The target was phosphopantetheine adenylyltransferase.

Target sequence: MKTVITYGTFDMFHIGHLKLLERAKELGDRLIVAVSSDELNKVKGKKVIIPYDQRAKIVESIKFVDMVIPEDNWEQKIKDVKDNNVDIFVMGDDWEGKFDFLKEHCEVVYLSRTKNVSTTQFKNSAESIIKLLEQMVKELE

Starting nanobody, numbered sequentially along the chain: DVQLQESGGGLVQAGGSLRLSCAASGSISKIPFIGWWRQAPGKEREFVARIEGNDDIELADSVKGRFTISIDSAENTLALQMNRLKPEDTAVYYCFAQGRGSYWGQGTQVTVSS

Co-folded model of the target and the binder:
Amino acid sequence: MKTVITYGTFDMFHIGHLKLLERAKELGDRLIVAVSSDELNKVKGKKVIIPYDQRAKIVESIKFVDMVIPEDNWEQKIKDVKDNNVDIFVMGDDWEGKFDFLKEHCEVVYLSRTKNVSTTQFKNSAESIIKLLEQMVKELE
Amino acid sequence: DVQLQESGGGLVQAGGSLRLSCAASGSISKIPFIGWWRQAPGKEREFVARIEGNDDIELADSVKGRFTISIDSAENTLALQMNRLKPEDTAVYYCFAQGRGSYWGQGTQVTVSS
């Protein structure tokens, strides 16, 4: 049995997330997904719209996902790999080379991401729209 | 272990600019999370800017539009360009990296006079 693990925020779940999880599952027999906690994302300066409980629940409901664990701190990756007997650590290629230190413990794979789909792009567009609307309201006062 | 060493701090007048550098003993291009935190006297250390993965940059709201974070792969340094400095930017600035573990630099003092 080959165990695969991947990490992510999975905020505002979209098809790019789903395709990544499907491709990760195809590398082995069991897929574990670590979902970043709200506390960890605050420390990283990351703006997250959907609370952890909801993000984890959505991911857990995906057909390809066998288990969800929280990511509470950066240092847990080596421990997670060892404790779960992970054979393959997988991330999107926007992380290319960044987790090669895990090669001492398991295979590390970087998968190409789906073009033109990102939670960050959506949030940035929404923030721009909000700022424009705030300026328009201020000008009417 | 990654060792981090900041440089470029100093005294500058309000409205001025400074460029901080952080040298790393290992390859910065292989570090998944690296950035700058700062601590003013009597205050908690606070987030300034970071790079996550290859291209996910975020800055604290208080410095957006004034500060820029970048990596110089050739020099193997993390840089923080600080423009239009204010007295409230006065702090010790720390380089911080996360990979195998968490690593802090020694800090560099930035003082902005009014």
């Amino acid at each position: 049995m080959k165990t695969v693990i991947t990490y992510g925020t999975f905020d505002m779940f979209h098809i790019g997330h789903l395709k990544l999880l499907e491709r990760a599952k195809e590398l082995g027999d069991r897929l574990i997904v670590a979902v970043s906690s709200d506390e960890l994302n605050k420390v990283k300066g990351k703006k997250v719209i959907i609370p952890y409980d909801q993000r984890a629940k959505i991911v857990e409901s995906i057909k390809f996902v066998d288990m969800v664990i929280p990511e509470d701190n950066w240092e847990q990756k080596i421990k997670d790999v060892k404790d779960n007997n992970v054979d393959i650590f997988v991330m999107g290629d926007d992380w290319e080379g960044k987790f090669d230190f895990l090669k001492e413990h398991c295979e590390v794979v970087y998968l190409s991401r789906t073009k033109n789909v990102s939670t960050t792009q959506f949030k940035n567009s929404a923030e721009s729209i909000i700022k424009l609307l705030e300026q328009m309201v201020k000008e009417l006062e | 272990d990654v060792q981090l060493q900041e440089s470029g701090g100093g005294l500058v007048q309000a409205g001025g600019s400074l460029r901080l550098s952080c040298a790393a003993s290992g390859s910065i291009s292989k570090i998944p999370f690296i950035g700058w935190w700062r601590q003013a006297p009597g205050k908690e250390r606070e987030f300034v800017a970071r790079i996550e993965g290859n291209d996910d940059i975020e800055l604290a709201d208080s410095v957006k539009g004034r500060f820029t974070i970048s990596i110089d792969s050739a020099e193997n340094t993390l840089a923080l360009q600080m423009n239009r400095l204010k007295p409230e930017d006065t702090a010790v600035y720390y380089c911080f990296a996360q990979g195998r573990g968490s690593y802090w630099g020694q800090g560099t003092q930035v003082t902005v006079s009014s």

Nothing was measured in the laboratory; all structures and outcomes were computed by a prediction model.

With p.Lys30Asp and p.Arg100His in place, predicted binding was weaker than for the starting nanobody, which remained the current lead. In CDR3, histidine kept the arginine's packing against target Phe101 but lost its salt bridge to Glu104. In CDR1, residue 30 only grazed target Gly97 and Lys98, before and after. The bridge was the visible loss, but this mutant could not show whether it mattered, or which swap was responsible.

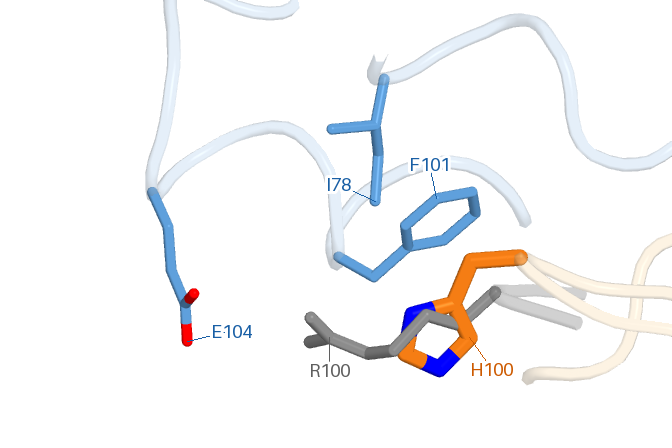
The p.Arg100His swap near target Ile78, Phe101 and Glu104, with the old side chain in gray, the new one in orange and target residues in blue. These views use one predicted model apiece and draw its polar contacts as dashes; the text counts only contacts that most of the models share.

Once p.Glu52Asp and p.Asn54Met were introduced into CDR2, the nanobody became a weaker binder in the model, and the pair was dropped. The shorter Asp52 still lay against target Trp95 but no longer formed salt bridges with Lys44 and Lys46. Met54 kept the backbone-to-backbone hydrogen bond with target Asp94, while losing the asparagine's side-chain bond and packing there. Binder Pro32 and Gly99 also lost hold of target Trp74, and new contacts from binder Trp37 and Arg50 apparently did not compensate.

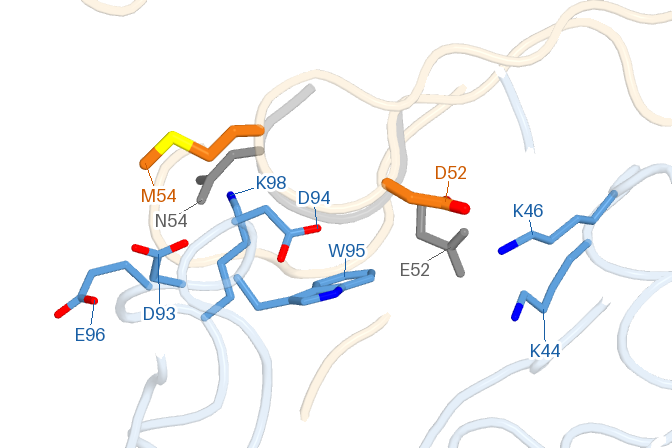
The p.Glu52Asp and p.Asn54Met swaps with target Lys44, Lys46, Asp94 and Trp95.

The predicted affinity of the p.Gln98Met mutant came out ahead of the current lead's. In CDR3, glutamine had rested on target Trp74 alone, whereas methionine also reached Lys44. A flexible, nonpolar side chain probably suited the space between an indole ring and the aliphatic stem of a lysine better than an amide did. Binder Asn54 also gained a hydrogen bond to the backbone of target Glu96. The swap was carried forward.

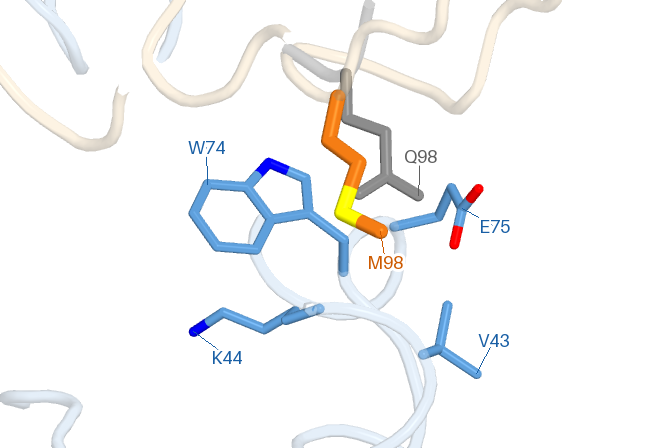
The p.Gln98Met swap with target Val43, Lys44, Trp74 and Glu75.

Relative to the current lead, p.Pro32Asn made the nanobody a far poorer predicted binder and was discarded. The CDR1 proline had nestled among target Trp74, Trp95, Lys98 and Phe99. Asparagine formed hydrogen bonds to Trp74 and the Lys98 backbone, but packed only against Trp74. Polar bonds seemed a poor exchange for a compact ring fitted into a largely aromatic hollow, and the loop may also have missed proline's rigidity.

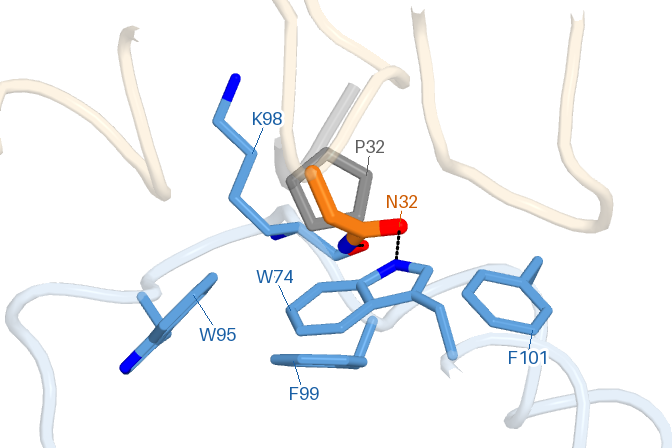
The p.Pro32Asn swap among target Trp74, Trp95, Lys98 and Phe99.

Placed together in the current lead, p.Ile31Val and p.Pro32Tyr appeared unfavorable to predicted binding and were not kept. Val31 preserved the backbone hydrogen bond to target Lys98. Tyr32 packed against target Trp95, Lys98, Phe99 and Phe101, but traded packing on Trp74 for a bond to its backbone. CDR3 contacts shifted too: binder Phe96 and Met98 gained target Trp74 and Glu75, respectively, while Met98 left Lys44 and Gly99 lost its bond to Trp74. The larger ring may have crowded the site, although the valine's part was not isolated.

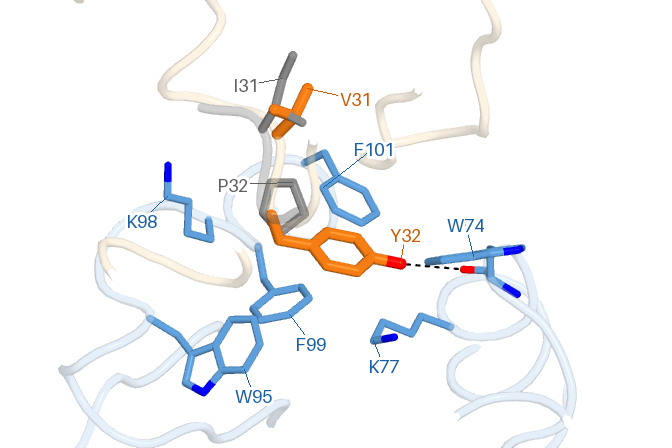
The p.Ile31Val and p.Pro32Tyr swaps with target Trp74, Trp95, Lys98, Phe99 and Phe101.

With p.Phe33Ile and p.Gly99Tyr in place, modelled binding was stronger than for the current lead. In CDR1, Ile33 kept the phenylalanine's contacts with target Lys44 and Trp74 and added Trp95. In CDR3, Tyr99 laid a ring against target Phe101, though the glycine's backbone bond to Trp74 was absent. Binder Glu52 lost its salt bridge to target Lys44, while framework Lys64 gained one to target Glu127. Broader packing against aromatic residues plausibly explained the gain, and both swaps were carried forward.

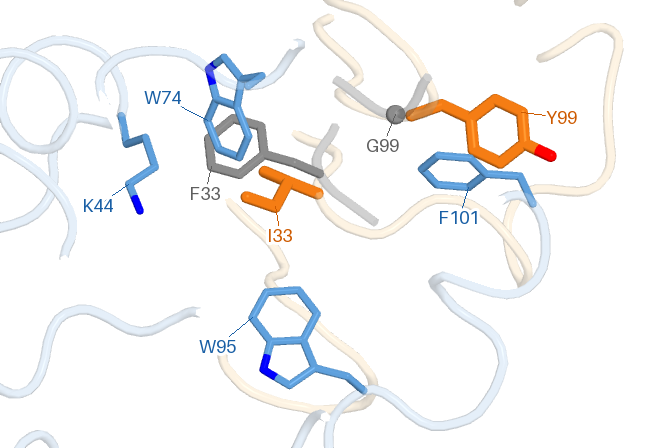
The p.Phe33Ile and p.Gly99Tyr swaps with target Lys44, Trp74, Trp95 and Phe101.

Once p.Lys30Arg and p.Tyr99Phe were introduced, the nanobody was predicted to bind neither more nor less tightly, so the current lead stood. Arg30 stayed on the fringe of target Gly97 and Lys98. Phe99 still packed against target Phe101 and showed a backbone hydrogen bond to Trp74. The tyrosine hydroxyl therefore seemed dispensable as long as the ring remained.

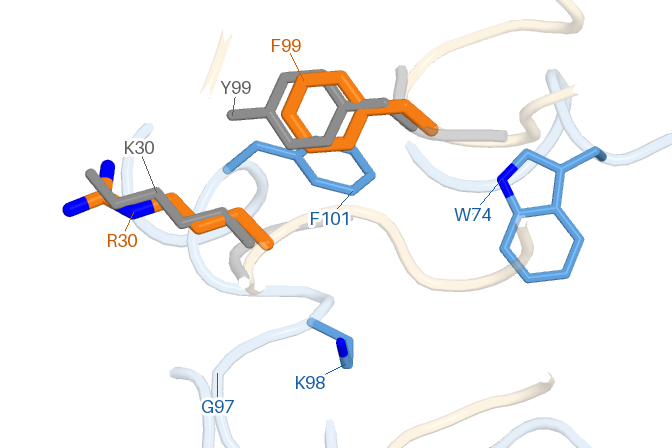
The p.Lys30Arg and p.Tyr99Phe swaps with target Trp74, Gly97, Lys98 and Phe101.

For the mutant carrying p.Ile33Met and p.Arg100Ile, computed affinity came out even with the current lead, and neither swap was retained. Met33 gave up packing against target Trp74 and Trp95 and only brushed Lys44, which again formed a salt bridge with binder Glu52. Ile100 stayed against target Phe101 but could not pair with Glu104. Either both swaps were roughly neutral, or a loss at one position masked a gain at the other.

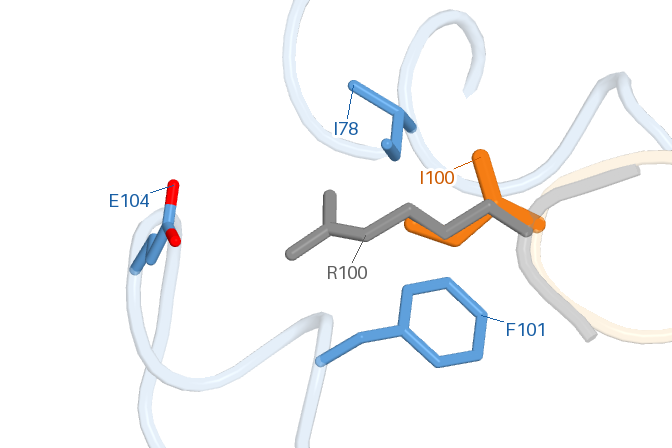
The p.Arg100Ile swap near target Ile78, Phe101 and Glu104.

Relative to the current lead, p.Arg100Gln alone made the nanobody an equivalent binder by prediction and was not adopted. Glutamine maintained the packing against target Phe101 and lacked the salt bridge to Glu104. This single swap suggested that the bridge contributed little, as is common for charge pairs exposed to water. It also made the lost bridge a doubtful explanation for the earlier histidine-containing mutant.

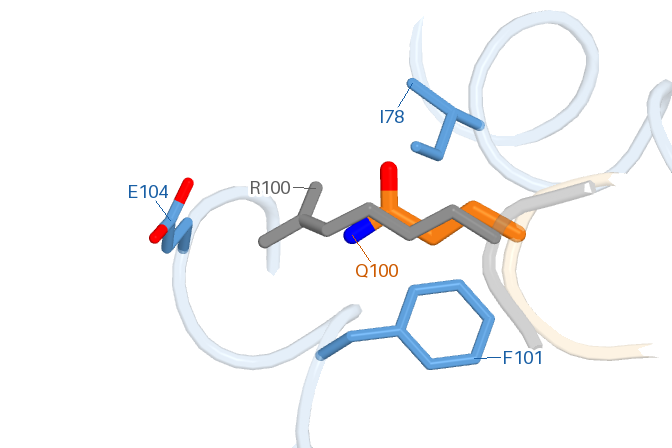
The p.Arg100Gln swap near target Ile78, Phe101 and Glu104.

When placed in the current lead, p.Arg100Val appeared favorable to predicted binding and was carried forward. Valine likewise touched target Phe101 without bridging to Glu104. Elsewhere, binder Ile31 lost its backbone bond to target Lys98, and binder Lys64 its salt bridge to Glu127, so the contacts did not explain the gain. A small, branched, nonpolar side chain may have sat more economically beside the target's ring. The similar isoleucine had been tested only alongside another swap.

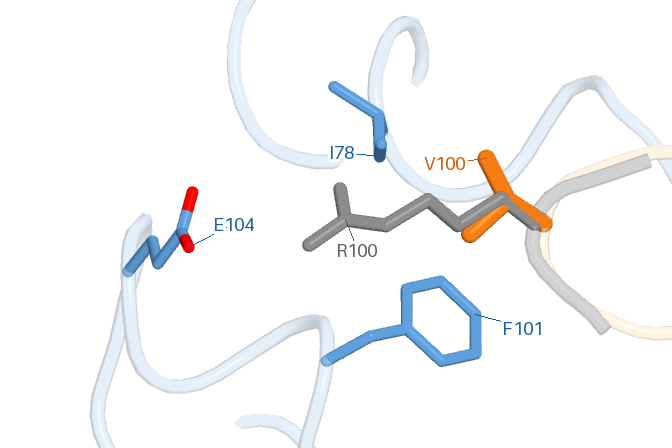
The p.Arg100Val swap near target Ile78, Phe101 and Glu104.

With p.Ser29Asn and p.Gly101Arg in place, expected binding was about the same as for the current lead, which was left unchanged. In CDR1, Asn29 kept the hydrogen bond to target Lys98, a backbone interaction that needed no particular side chain. In CDR3, Gly101 had scarcely met target Trp74 and Glu75. Arginine packed against Glu75 but formed no salt bridge, despite the complementary charge.

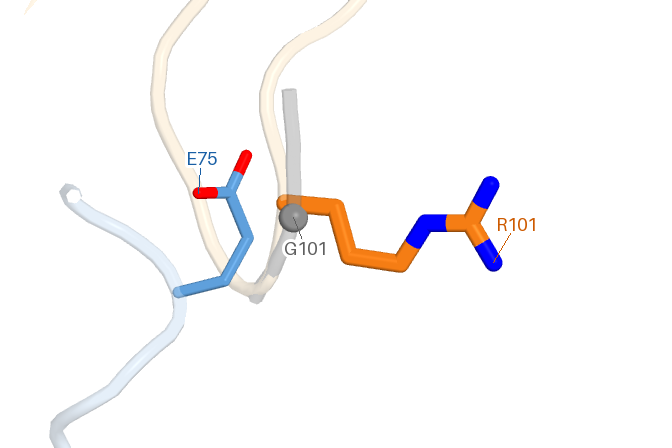
The p.Gly101Arg swap beside target Glu75.

Once p.Glu52Lys and p.Gly53Asp were introduced, the nanobody became a far weaker predicted binder, and the pair was rejected. The model could not place this mutant reliably, so its contacts could not be read. In the current lead, Glu52 had paired with target Lys46 and lain against Trp95, while Gly53 skirted Asp94, Trp95 and Lys98. The swaps could have put positive charge beside Lys46 and negative charge beside Asp94, or added bulk where CDR2 had little room.

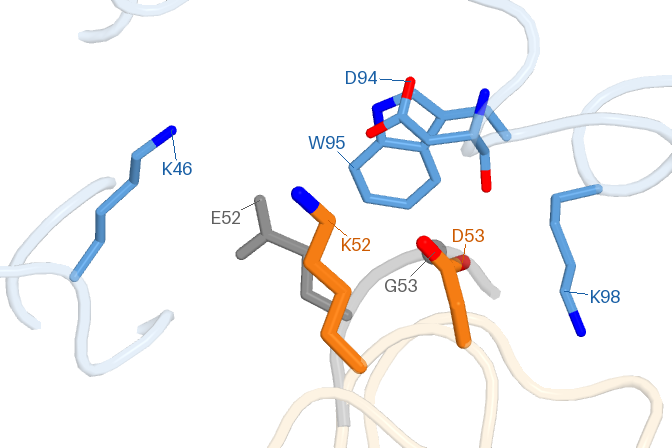
The p.Glu52Lys and p.Gly53Asp swaps with target Lys46, Asp94, Trp95 and Lys98.

The modelled affinity of the mutant with p.Lys30His and p.Gly53Met fell far behind the current lead's, and it was set aside. His30 remained peripheral, near target Lys98. Met53 packed against target Asp94 and Trp95, but binder Asn54 lost its backbone pairing with Asp94, Ile33 left target Trp95, and Arg50 no longer lay on target Lys46. New polar contacts, including framework salt bridges, did not make up for this. Both mutants lacking Gly53 had thus fared badly, suggesting a need for glycine's small size or backbone freedom, although neither isolated that position.

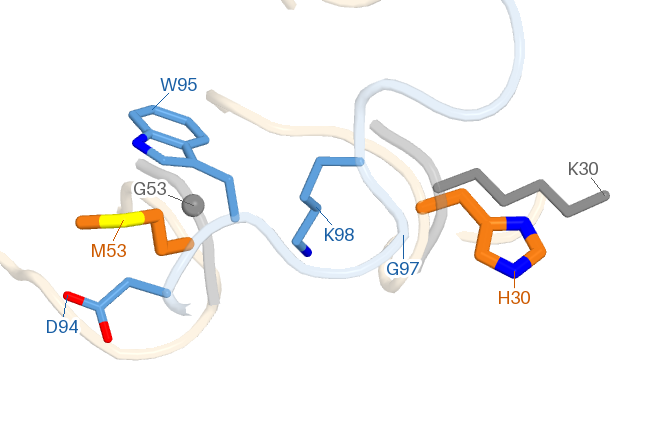
The p.Lys30His and p.Gly53Met swaps with target Asp94, Trp95, Gly97 and Lys98.

Relative to the current lead, p.Asn54Arg with p.Ser102Ala gave an equivalent predicted binder and was not taken up. Arg54 kept the backbone pairing and packing with target Asp94, but its side chain bonded to the backbone of Asp93 instead of Asp94 and Glu96. In CDR3, Ala102 lost the serine's hydrogen bonds to target Glu75. Binder Arg50 withdrew from target Gly45 and Lys46, while framework residues reached target Lys42, Lys47 and Glu127. These gains and losses may have balanced.

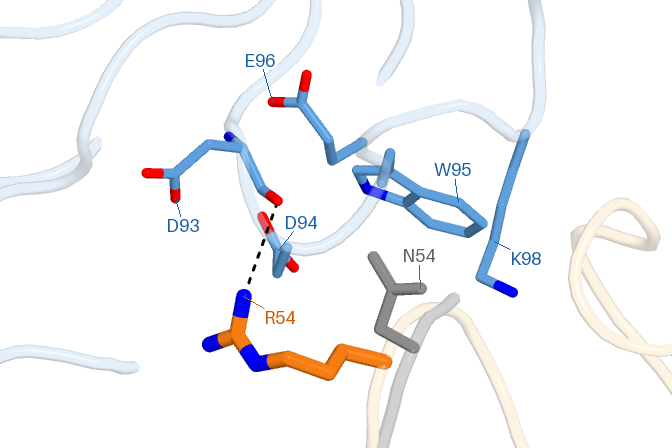
The p.Asn54Arg swap with target Asp93, Asp94, Trp95 and Glu96.

Added to the current lead, p.Phe96Trp and p.Ser102Thr appeared favorable to computed binding, and both were carried forward. At the base of CDR3, Phe96 had made only glancing contact with target Val43, whereas the larger tryptophan packed against Lys44. Thr102 preserved the serine's backbone and side-chain hydrogen bonds to target Glu75. Better coverage of the lysine was the visible change, but threonine's branching could also have steadied the loop, and the two were not separated.

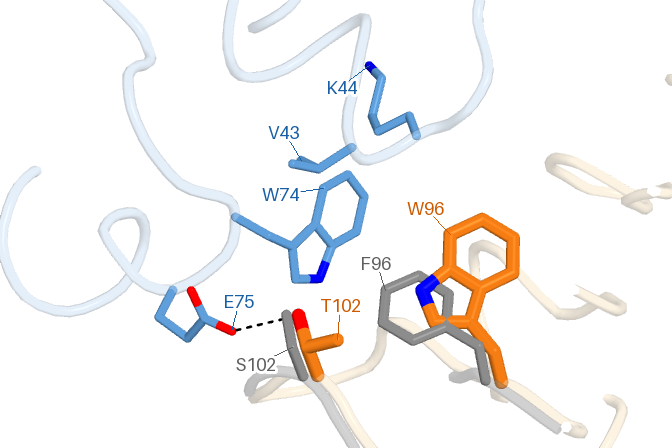
The p.Phe96Trp and p.Ser102Thr swaps with target Val43, Lys44, Trp74 and Glu75.

With p.Tyr99Thr in place, predicted binding was weaker than for the current lead, so tyrosine stayed. Both residues made a backbone hydrogen bond to target Trp74, but threonine did not reach Phe101. Binder Trp37 and Arg50 also lost packing against target Gly45 and Lys46, respectively. Together with the tolerance for phenylalanine, this pointed to the aromatic ring as the useful feature of binder position 99.

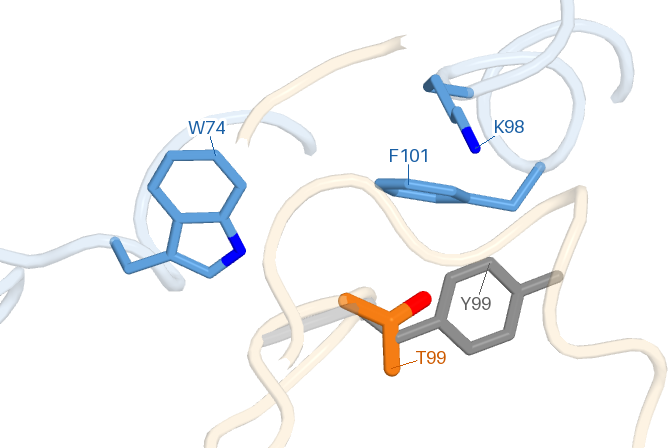
The p.Tyr99Thr swap with target Trp74, Lys98 and Phe101.

Once p.Arg50His and p.Gly101Asp were introduced, the nanobody was neither a tighter nor a weaker binder in the model, and the current lead was kept. In CDR2, His50 retained a hydrogen bond to the backbone of target Lys44 but lost the bond to Gly45 and the packing on Lys46. It also removed a positive charge from beside that lysine, which may have offset those losses. Asp101 packed against target Glu75 despite their like charges. As arginine had also been tolerated there, charge at binder position 101 seemed unimportant.

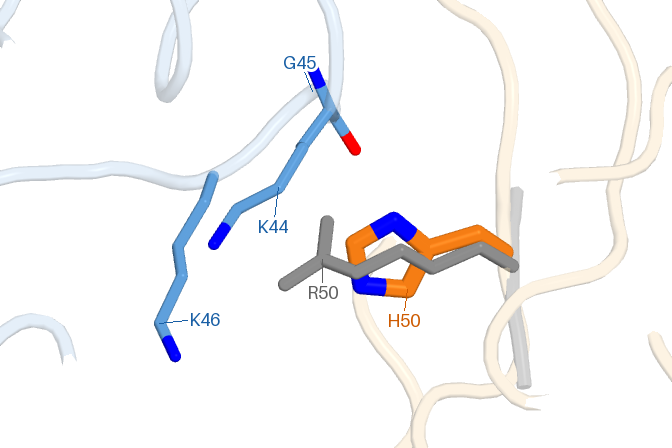
The p.Arg50His swap with target Lys44, Gly45 and Lys46.

The predicted affinity of the p.Lys30Ala mutant came out level with the current lead's, and the swap was not retained. Alanine, like lysine, only skimmed target Gly97 and Lys98. Removing most of the side chain without effect suggested that it contributed little, and that p.Gly53Met was the likelier cause of the large loss seen with p.Lys30His.

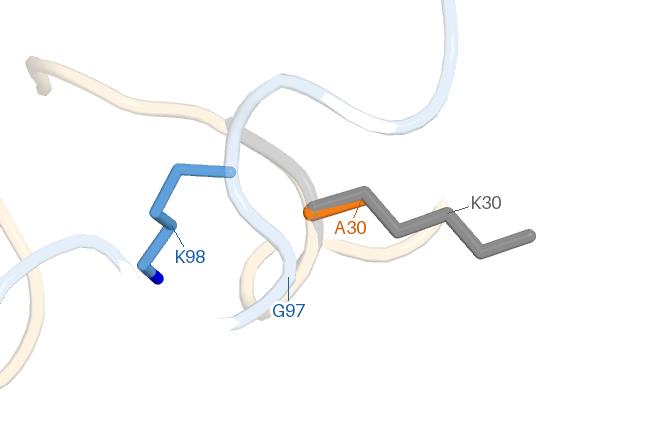
The p.Lys30Ala swap near target Gly97 and Lys98.

The best design overall carried p.Phe33Ile, p.Phe96Trp, p.Gln98Met, p.Gly99Tyr, p.Arg100Val and p.Ser102Thr. It was predicted to bind far better than the starting nanobody, with a confidently modelled interface.

Final sequence: DVQLQESGGGLVQAGGSLRLSCAASGSISKIPIIGWWRQAPGKEREFVARIEGNDDIELADSVKGRFTISIDSAENTLALQMNRLKPEDTAVYYCWAMYVGTYWGQGTQVTVSS

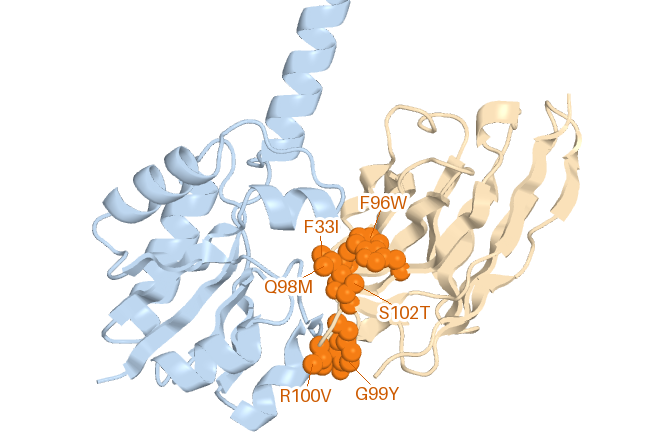
The final complex, with the target in pale blue, the nanobody in pale orange and side chains that differ from the start as orange spheres.

Overall, the predictions favored well-fitted nonpolar packing against target Trp74, Trp95, Phe99, Phe101 and the stem of Lys44. On the binder, this meant proline at 32, methionine at 98, an aromatic ring at 99 and valine at 100. Ile33, Trp96 and Thr102 were also favored, though each arrived with another swap. Around this core, the preferred design kept binder Glu52 paired with target Lys46, glycine at 53, backbone pairing between residue 54 and target Asp94, and a hydroxyl at 102 facing target Glu75. Binder positions 29, 30 and 101 appeared fairly permissive, and the salt bridge to target Glu104 dispensable. The predictions argued against a polar or bulky replacement for Pro32, against removing the ring at 99 and, on the evidence of paired swaps, against adding a side chain at 53 or shortening or reversing the charge of Glu52.